Side-chain changes in a minibinder against a DUF1934 protein

An arginine, set on a strand among hydrophobic and polar neighbours, marked the site studied on the DUF1934 domain-containing protein from Bacillales. The structures and binding effects described here were all inferred by computation, and none was measured.

Target sequence: MPDNQPHKYGVSITLASRYDGETSVLSVGGEAVQKGKQLYIRFEEPGQGPQGPEVSVRTTIKILEDELRIIRHGGVESEQSFQSGRRLPGFYRSPYTQFNLSTETSTLGISRQGRSLTAAWEYELYVYDEPSGQFAISLHIQEEP

Starting minibinder of 83 residues: MIIRVGNYTVNFRRLPRRRPRRRRPRFHVLVFDDRRPPPELIAVSDIEDADELAEFLRDNAGFSEEDIEEIVEEFERRLEEEQ

In silico complex, binder last:
Amino acid sequence: MPDNQPHKYGVSITLASRYDGETSVLSVGGEAVQKGKQLYIRFEEPGQGPQGPEVSVRTTIKILEDELRIIRHGGVESEQSFQSGRRLPGFYRSPYTQFNLSTETSTLGISRQGRSLTAAWEYELYVYDEPSGQFAISLHIQEEP
Amino acid sequence: MIIRVGNYTVNFRRLPRRRPRRRRPRFHVLVFDDRRPPPELIAVSDIEDADELAEFLRDNAGFSEEDIEEIVEEFERRLEEEQ
């Protein structure tokens, strides 16, 4: 085994989703922390105005061998977890509303080459036990100099 | 039915009626924030008319009055087309 120390490095992150025939794409810079087989990706998006109330949403993507979790903090608090063949609990909370949700993931593929990583998954969102949307997500992480 | 305003998608799913002649159509309404994939569901409710929709968009999703007017006008237009 090479180095077991946590490694922190800069990354470019491309995250895309397909929902109801539409695709959205986010490209942003962030940080990765590699600790053994666990990869943590952290990034934020700027909020409205200069240092306004809750200026940004801070996102952590925790990637394990067969599991992916997306955690958002700041202006909202949320968590969604994905594992192939599993329906996992999550939540959303904001100043306006809060609710529990779950995500039933049909497929999750994670492929890693060096410090580059590609993940793709498909899931159905449930709110109050009602199917509430079908999504396909792709994630590409590339080390930046 | 889908109505898009800015970075938000408002999805309306018609609910089954229990008494067709006595009740107006009801909708299960979902609001997604499309800025951050995966799109984040930020509000969900059942509504029966434009007043309930406006209240929901204001109170549970935090839309501006300008955006609410745009969404409600389009909702009403599409309902009128169904007659």

That arginine, target R72, met a binder loop and the start of the following strand. Each variant was made from the best design so far, called the template. Changes always refer to the binder, and the residues they touched belong to the target.

1. L41M/I42M/N60L replaced a leucine lying against target F99, L125 and V127, an isoleucine against Y92, and an asparagine grazing Y96 and T97. By the model, the variant was far less likely to bind. Both methionines kept the old partners and M42 added P50, while L60 made no lasting contact. Flexible methionines may have fitted less firmly, but the contacts did not explain so large a loss.

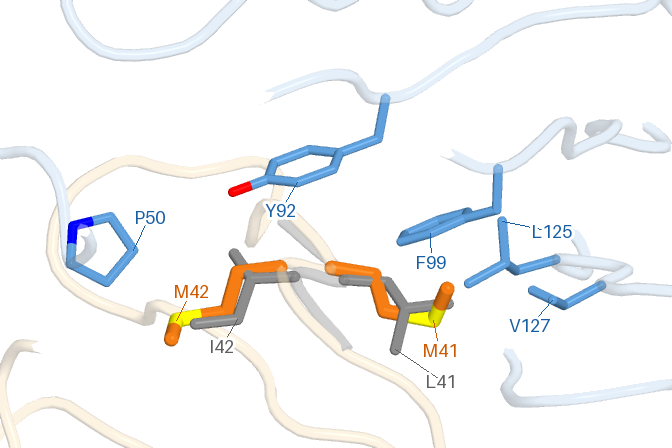
L41M and I42M, with old side chains in gray, new ones in orange, and target P50, Y92, F99, L125 and V127 in blue. Dashes in these pictures mark polar contacts in a single prediction; the discussion ignores those that don't recur across predictions.

2. E40I/D59N altered a glutamate that formed a salt bridge with target R72, hydrogen-bonded to S78 and touched Y92, along with an aspartate skimming Y96. The score rated it inferior. I40 still touched R72 and Y92, N59 stayed marginal, and binder G62 gained a backbone bond to Q51. The loss of the glutamate's polar interactions was the likeliest cost.

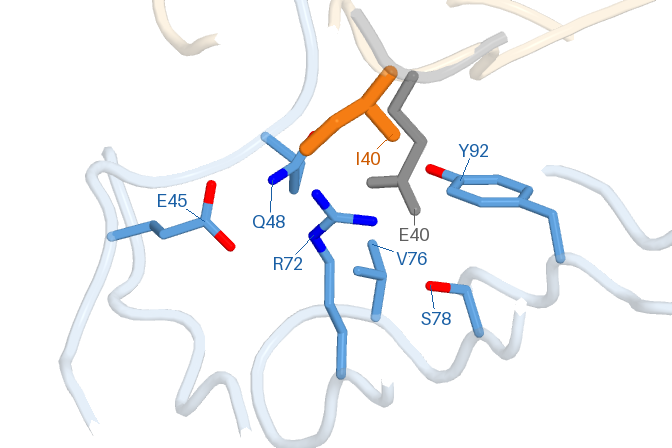
E40I beside target R72, S78 and Y92.

3. In F32N/P37E/E40Q, the phenylalanine had rested on target Y19, L125 and F135, the proline on the strands around S17 and L26, and the glutamate on R72 and Y92. Binding became far less likely, by the model. No reliable placement of the binder emerged. Removing two nonpolar side chains and a salt bridge together plausibly left too little to anchor it.

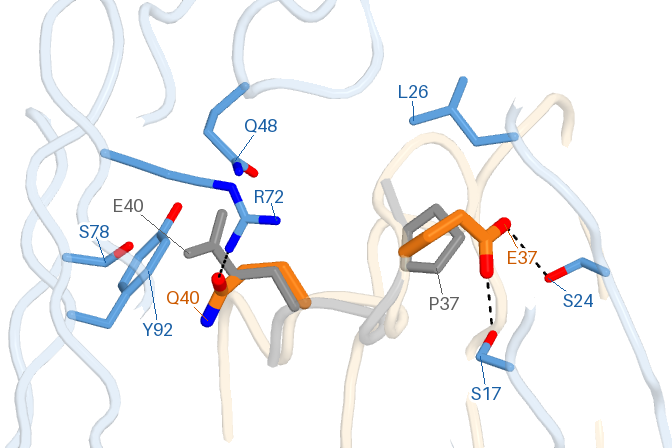
P37E and E40Q with target S17, S24, L26, R72, S78 and Y92.

4. P37V changed only the proline, which covered target L15, A16, S17, S24, V25 and L26 and hydrogen-bonded through its backbone to R72. Superior by the score, this variant became the template. Valine covered the same patch, and binder H28 and R35 gained contacts, although the backbone bonds to R72 and binder R36's salt bridge with E45 disappeared. Without the proline ring, the loop perhaps settled more comfortably.

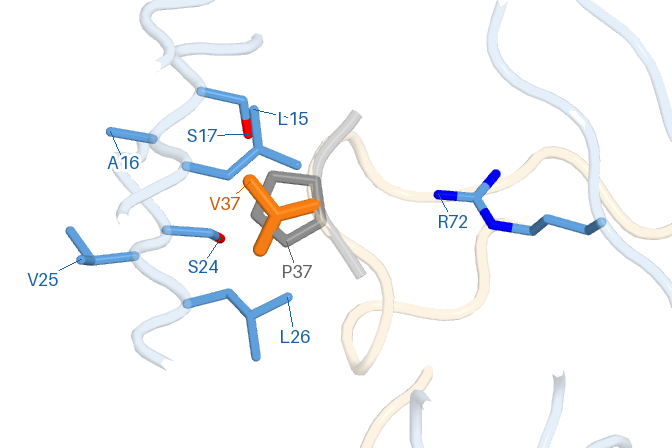
P37V against target L15, A16, S17, S24, V25 and L26.

5. R13H/I42W exchanged an arginine bonded to the backbone of target P131 and the isoleucine on Y92. The model judged this variant less likely to bind. W42 spread across Q48, G49, P50, V76, Y92 and Y96, but H13 lost steady contact, and binder Y8, R35 and R36 lost bonds to the backbone at G47 and G49. The large indole may have displaced that target loop.

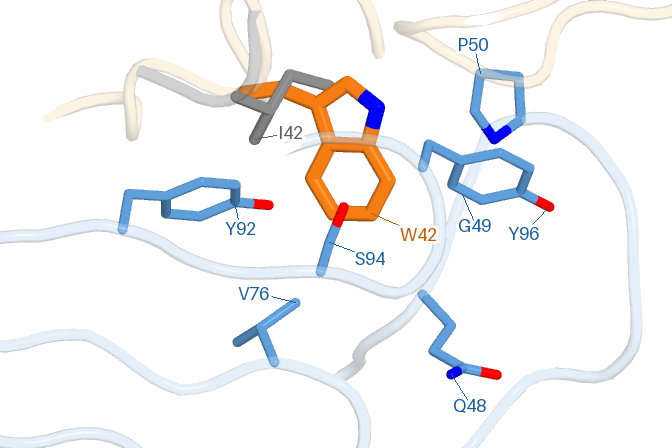
I42W among target Q48, G49, P50, V76, Y92 and Y96.

6. H28F replaced a histidine that touched target E130 and hydrogen-bonded to S132. The score was essentially unchanged, and the template was retained. Phenylalanine lay against Y128 and E130, while binder V37 gained backbone bonds to E45 and R72 and binder Y8 lost its hold on G49. Gains and losses apparently cancelled.

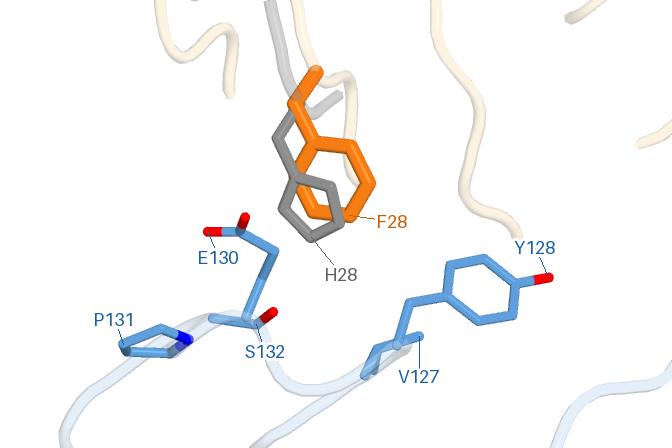
H28F near target Y128, E130 and S132.

7. L30P/P38V/A43V involved a leucine on target S132, a proline on I137 and an alanine scarcely reaching T97 and F99. The result was far inferior by the score. P30 kept S132, V38 added I70 and a backbone bond to R72, and V43 met F99 and V127, while bonds to G47 and G49 were lost elsewhere. Proline lacks a backbone amide hydrogen and may have disrupted the binder strand, though its effect was not isolated.

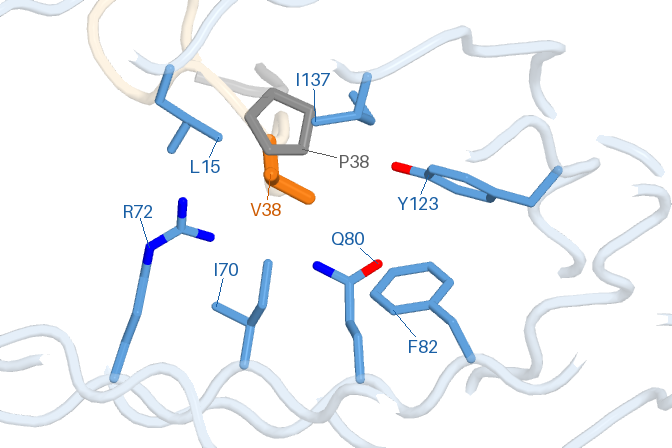
P38V with target I70, R72 and I137.

8. V37P/N60E restored proline where valine covered the patch around target S17 and L26, and changed the asparagine bordering Y96 and T97. By the model, binding was less likely. P37 bonded to R72 but missed S17 and V25, E60 remained peripheral, and binder H28 lost E130 and S132. This agreed with variant 4 in suggesting that proline suited the position less than valine.

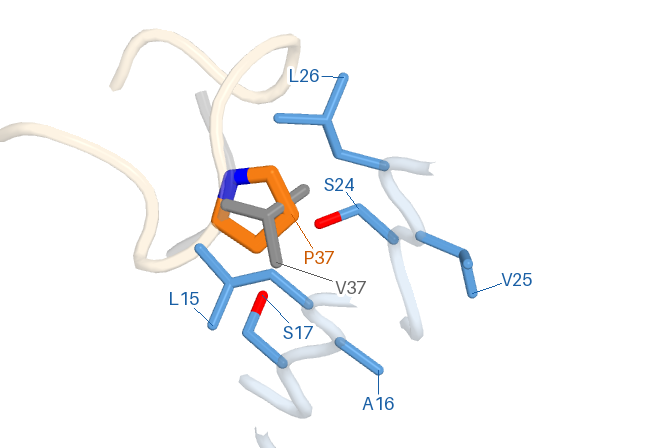
V37P facing target L15, A16, S17, S24, V25 and L26.

9. L30S/V37L/N60K altered the leucine on target S132, the same valine, and the asparagine near Y96 and T97. The model found this variant more likely to bind, and all three changes were carried forward. S30 only brushed S132, L37 kept most of the patch and made backbone bonds to E45 and R72, and K60 settled against T97. Binder I2, R13 and P38 also gained contacts, suggesting a better overall fit that could not be credited to any one change.

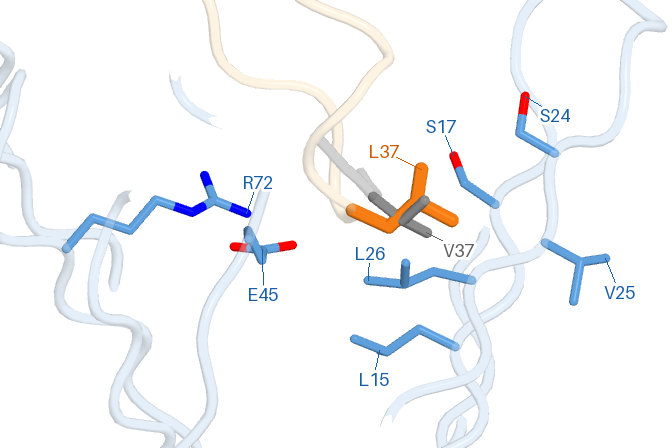
V37L with target L15, S17, L26, E45 and R72.

10. F32L replaced the ring seated on target Y19, L125 and F135. It proved inferior by the score. Leucine retained Y19 and F135 but no longer reached L125, and binder I2 and R13 lost their contacts with Y19 and P131, respectively. This partly aromatic surface probably favored the longer, flatter phenylalanine.

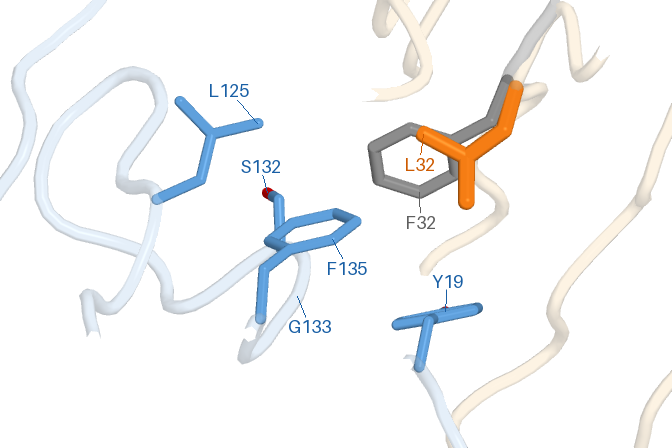
F32L beside target Y19, L125 and F135.

11. H28F/L37V changed the histidine touching target E130 and S132 and the leucine on L15, S17, S24, V25 and L26. The pair was superior by the score and formed the next template. F28 lay on E130, while V37 traded V25 for A16 and kept both backbone bonds. Because H28F had been neutral earlier, the compact valine may have contributed more, but neither change was tested alone on this background.

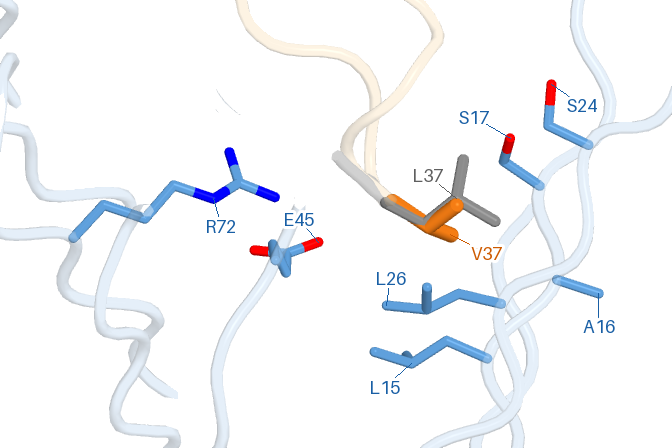
L37V with target L15, A16, S17, S24, L26, E45 and R72.

12. I2R/I42Y replaced two isoleucines, one against target D20 and the other against Y92. The model made binding far less likely. R2 formed a salt bridge with D20 and a hydrogen bond to Y19, but Y42 hardly met Y92, and contacts with E130, P131 and S132 were lost elsewhere. The new charge pair apparently could not offset a shift in how the binder sat.

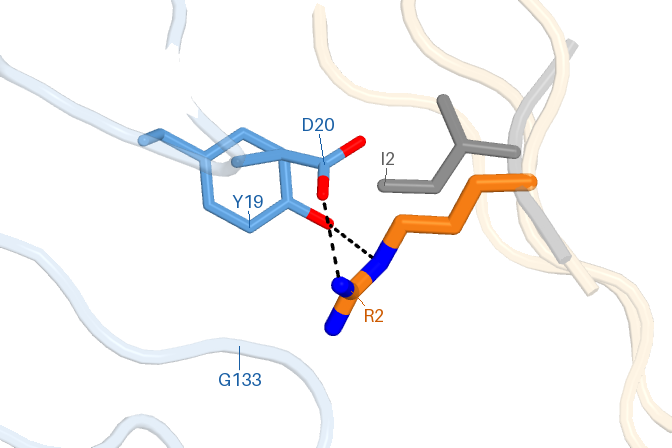
I2R next to target Y19, D20 and G133.

13. R4V/R35E/I42W altered an arginine on target E22, another that touched P46 and bonded to the Q48 backbone, and the isoleucine on Y92. By the score it was far inferior. The complex could not be modelled with confidence. A loss of positive charge near target E22 and E45 may have compounded the effect of a bulky residue at position 42.

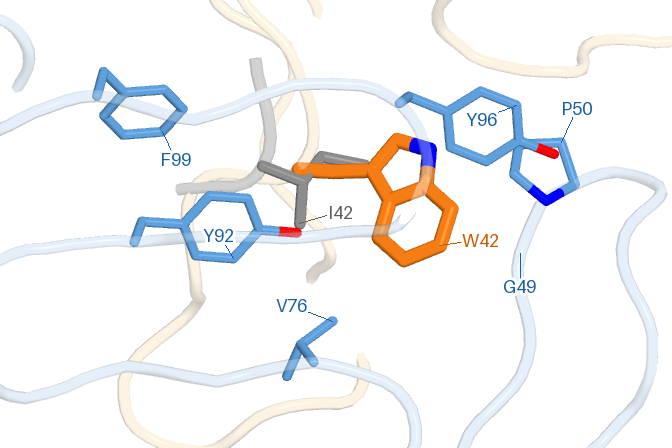
I42W with target G49, P50, V76, Y92, Y96 and F99.

14. I2D/E40R changed the isoleucine on target D20 and the glutamate paired with R72 and S78. This variant was less likely to bind, by the model. D2 now sat near the acidic D20, and R40 near the basic R72. Repulsion at one or both sites probably outweighed new salt bridges from R40 to target E45 and from binder R4 to E22.

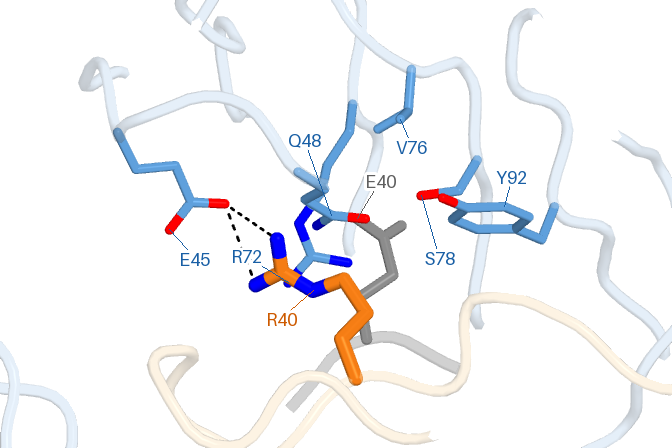
E40R among target E45, R72, S78 and Y92.

15. D34T/D59N removed two aspartates that only skirted target S24 and Y96. Binding was about as likely as before, by the model, and the template stood. The replacements were equally peripheral, suggesting that neither charge mattered much to the interface.

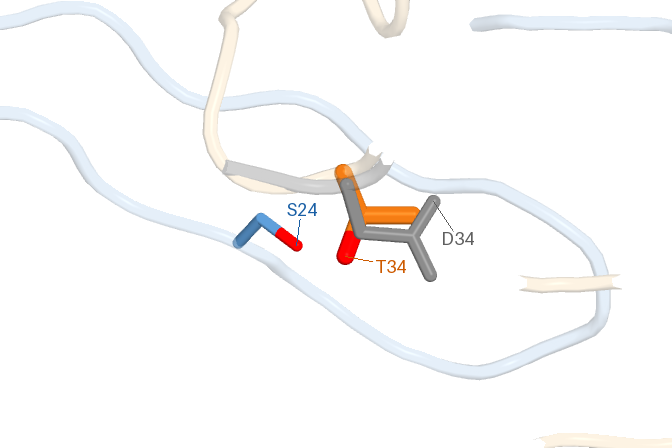
D34T near target S24.

16. N11S shortened an asparagine that hydrogen-bonded to target Y19 and the backbone of S132. The variant was roughly level by the score and was not adopted. Serine made only glancing contact with both, so these bonds seemed to add little net benefit, perhaps because water could replace them.

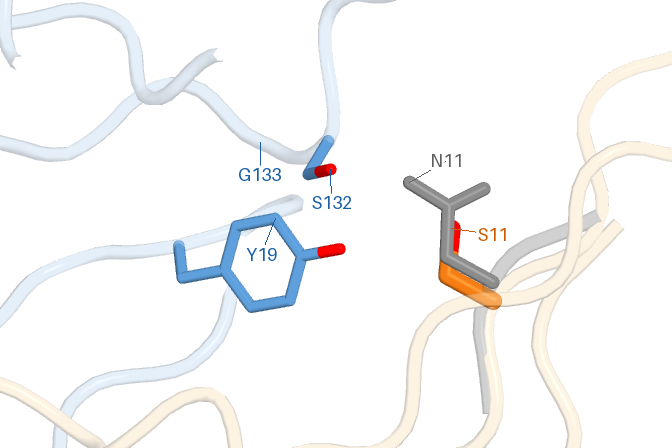
N11S beside target Y19, S132 and G133.

17. L15K/V37W changed binder L15, which scarcely reached target E130, and the valine on the patch around A16 and L26. The score placed it below the template. K15 gained a salt bridge with E130, while W37 kept the backbone bonds but lost A16; binder P39 also left S17, and binder S30 lost a bond to S132. Tryptophan may have been too large for the loop to sit closely.

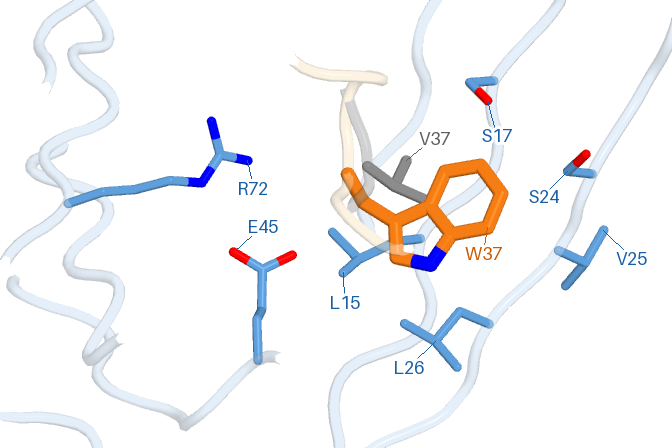
V37W against target L15, S17, S24, V25 and L26.

18. N11T/G62Y replaced the asparagine bonded to target Y19 and S132 and a loop glycine at the fringe of P50, Q51 and Y96. The model rated binding less likely. T11 lost both bonds, whereas Y62 lay against Q51 and Y96 and formed a backbone bond with Q51. Since N11S had shed the same bonds harmlessly, the cost perhaps came from losing glycine's flexibility or from threonine's branching.

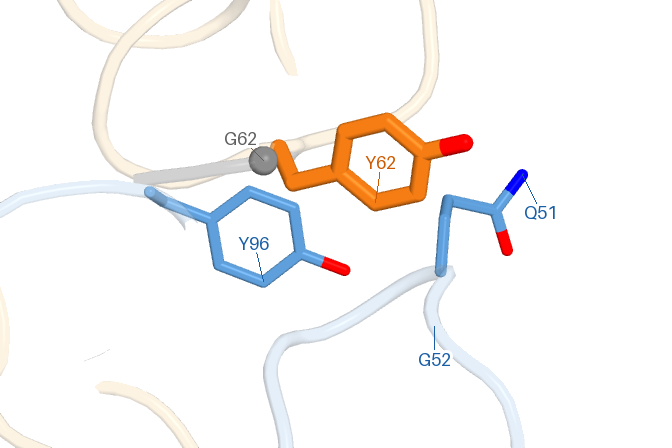
G62Y with target Q51, G52 and Y96.

19. V44K/K60R exchanged a valine on target F99 and V127 and a lysine that, in this template, only grazed Y96 and T97. The outcome was far inferior by the score. K44 kept the same partners and R60 stayed marginal, but contacts with S132 and P46 were lost elsewhere. Placing a charge against a hydrophobic surface was the most plausible penalty.

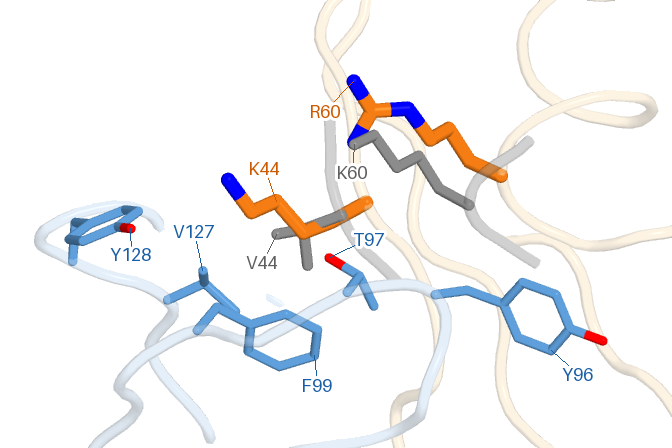
V44K and K60R near target Y96, T97, F99 and V127.

The best design was variant 11, which carried H28F/L30S/P37V/N60K relative to the start. By the model it was far more likely to bind than the starting design, and its interface was predicted with confidence.

Final sequence: MIIRVGNYTVNFRRLPRRRPRRRRPRFFVSVFDDRRVPPELIAVSDIEDADELAEFLRDKAGFSEEDIEEIVEEFERRLEEEQ

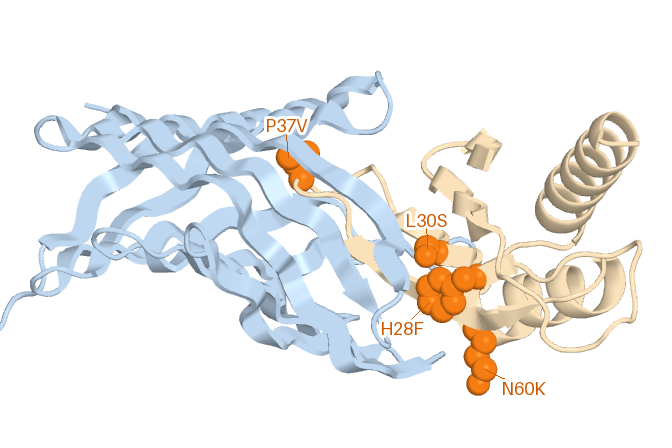
The whole final complex, with the target in pale blue, the binder in pale orange and the side chains that differ from the start as orange spheres.

Overall, the predictions favored an interface carried by binder positions 37 to 44, supported by phenylalanine at 32 against target Y19, L125 and F135. Position 37 preferred a modest aliphatic side chain, valine or possibly leucine, with its backbone bonded to target E45 and R72 in the best design. Glutamate at 40 complemented target R72 and S78. The best design also kept prolines at 38 and 39 and branched hydrophobic residues at 41, 42 and 44, the latter three facing target Y92, F99, L125 and V127. Within this stretch, only position 37 was varied alone, so the other preferences were less certain. Binder positions 11, 28, 34 and 59 each tolerated at least one substitution.

The predictions disfavored variants with proline at 30 or 37, bulky aromatics at 37 or 42, a charge at 44, or like charges beside target D20 and R72. Extra contacts and new salt bridges did not by themselves improve predicted binding, which seemed to depend more on side chains sized to let the loop and strands fit the target together.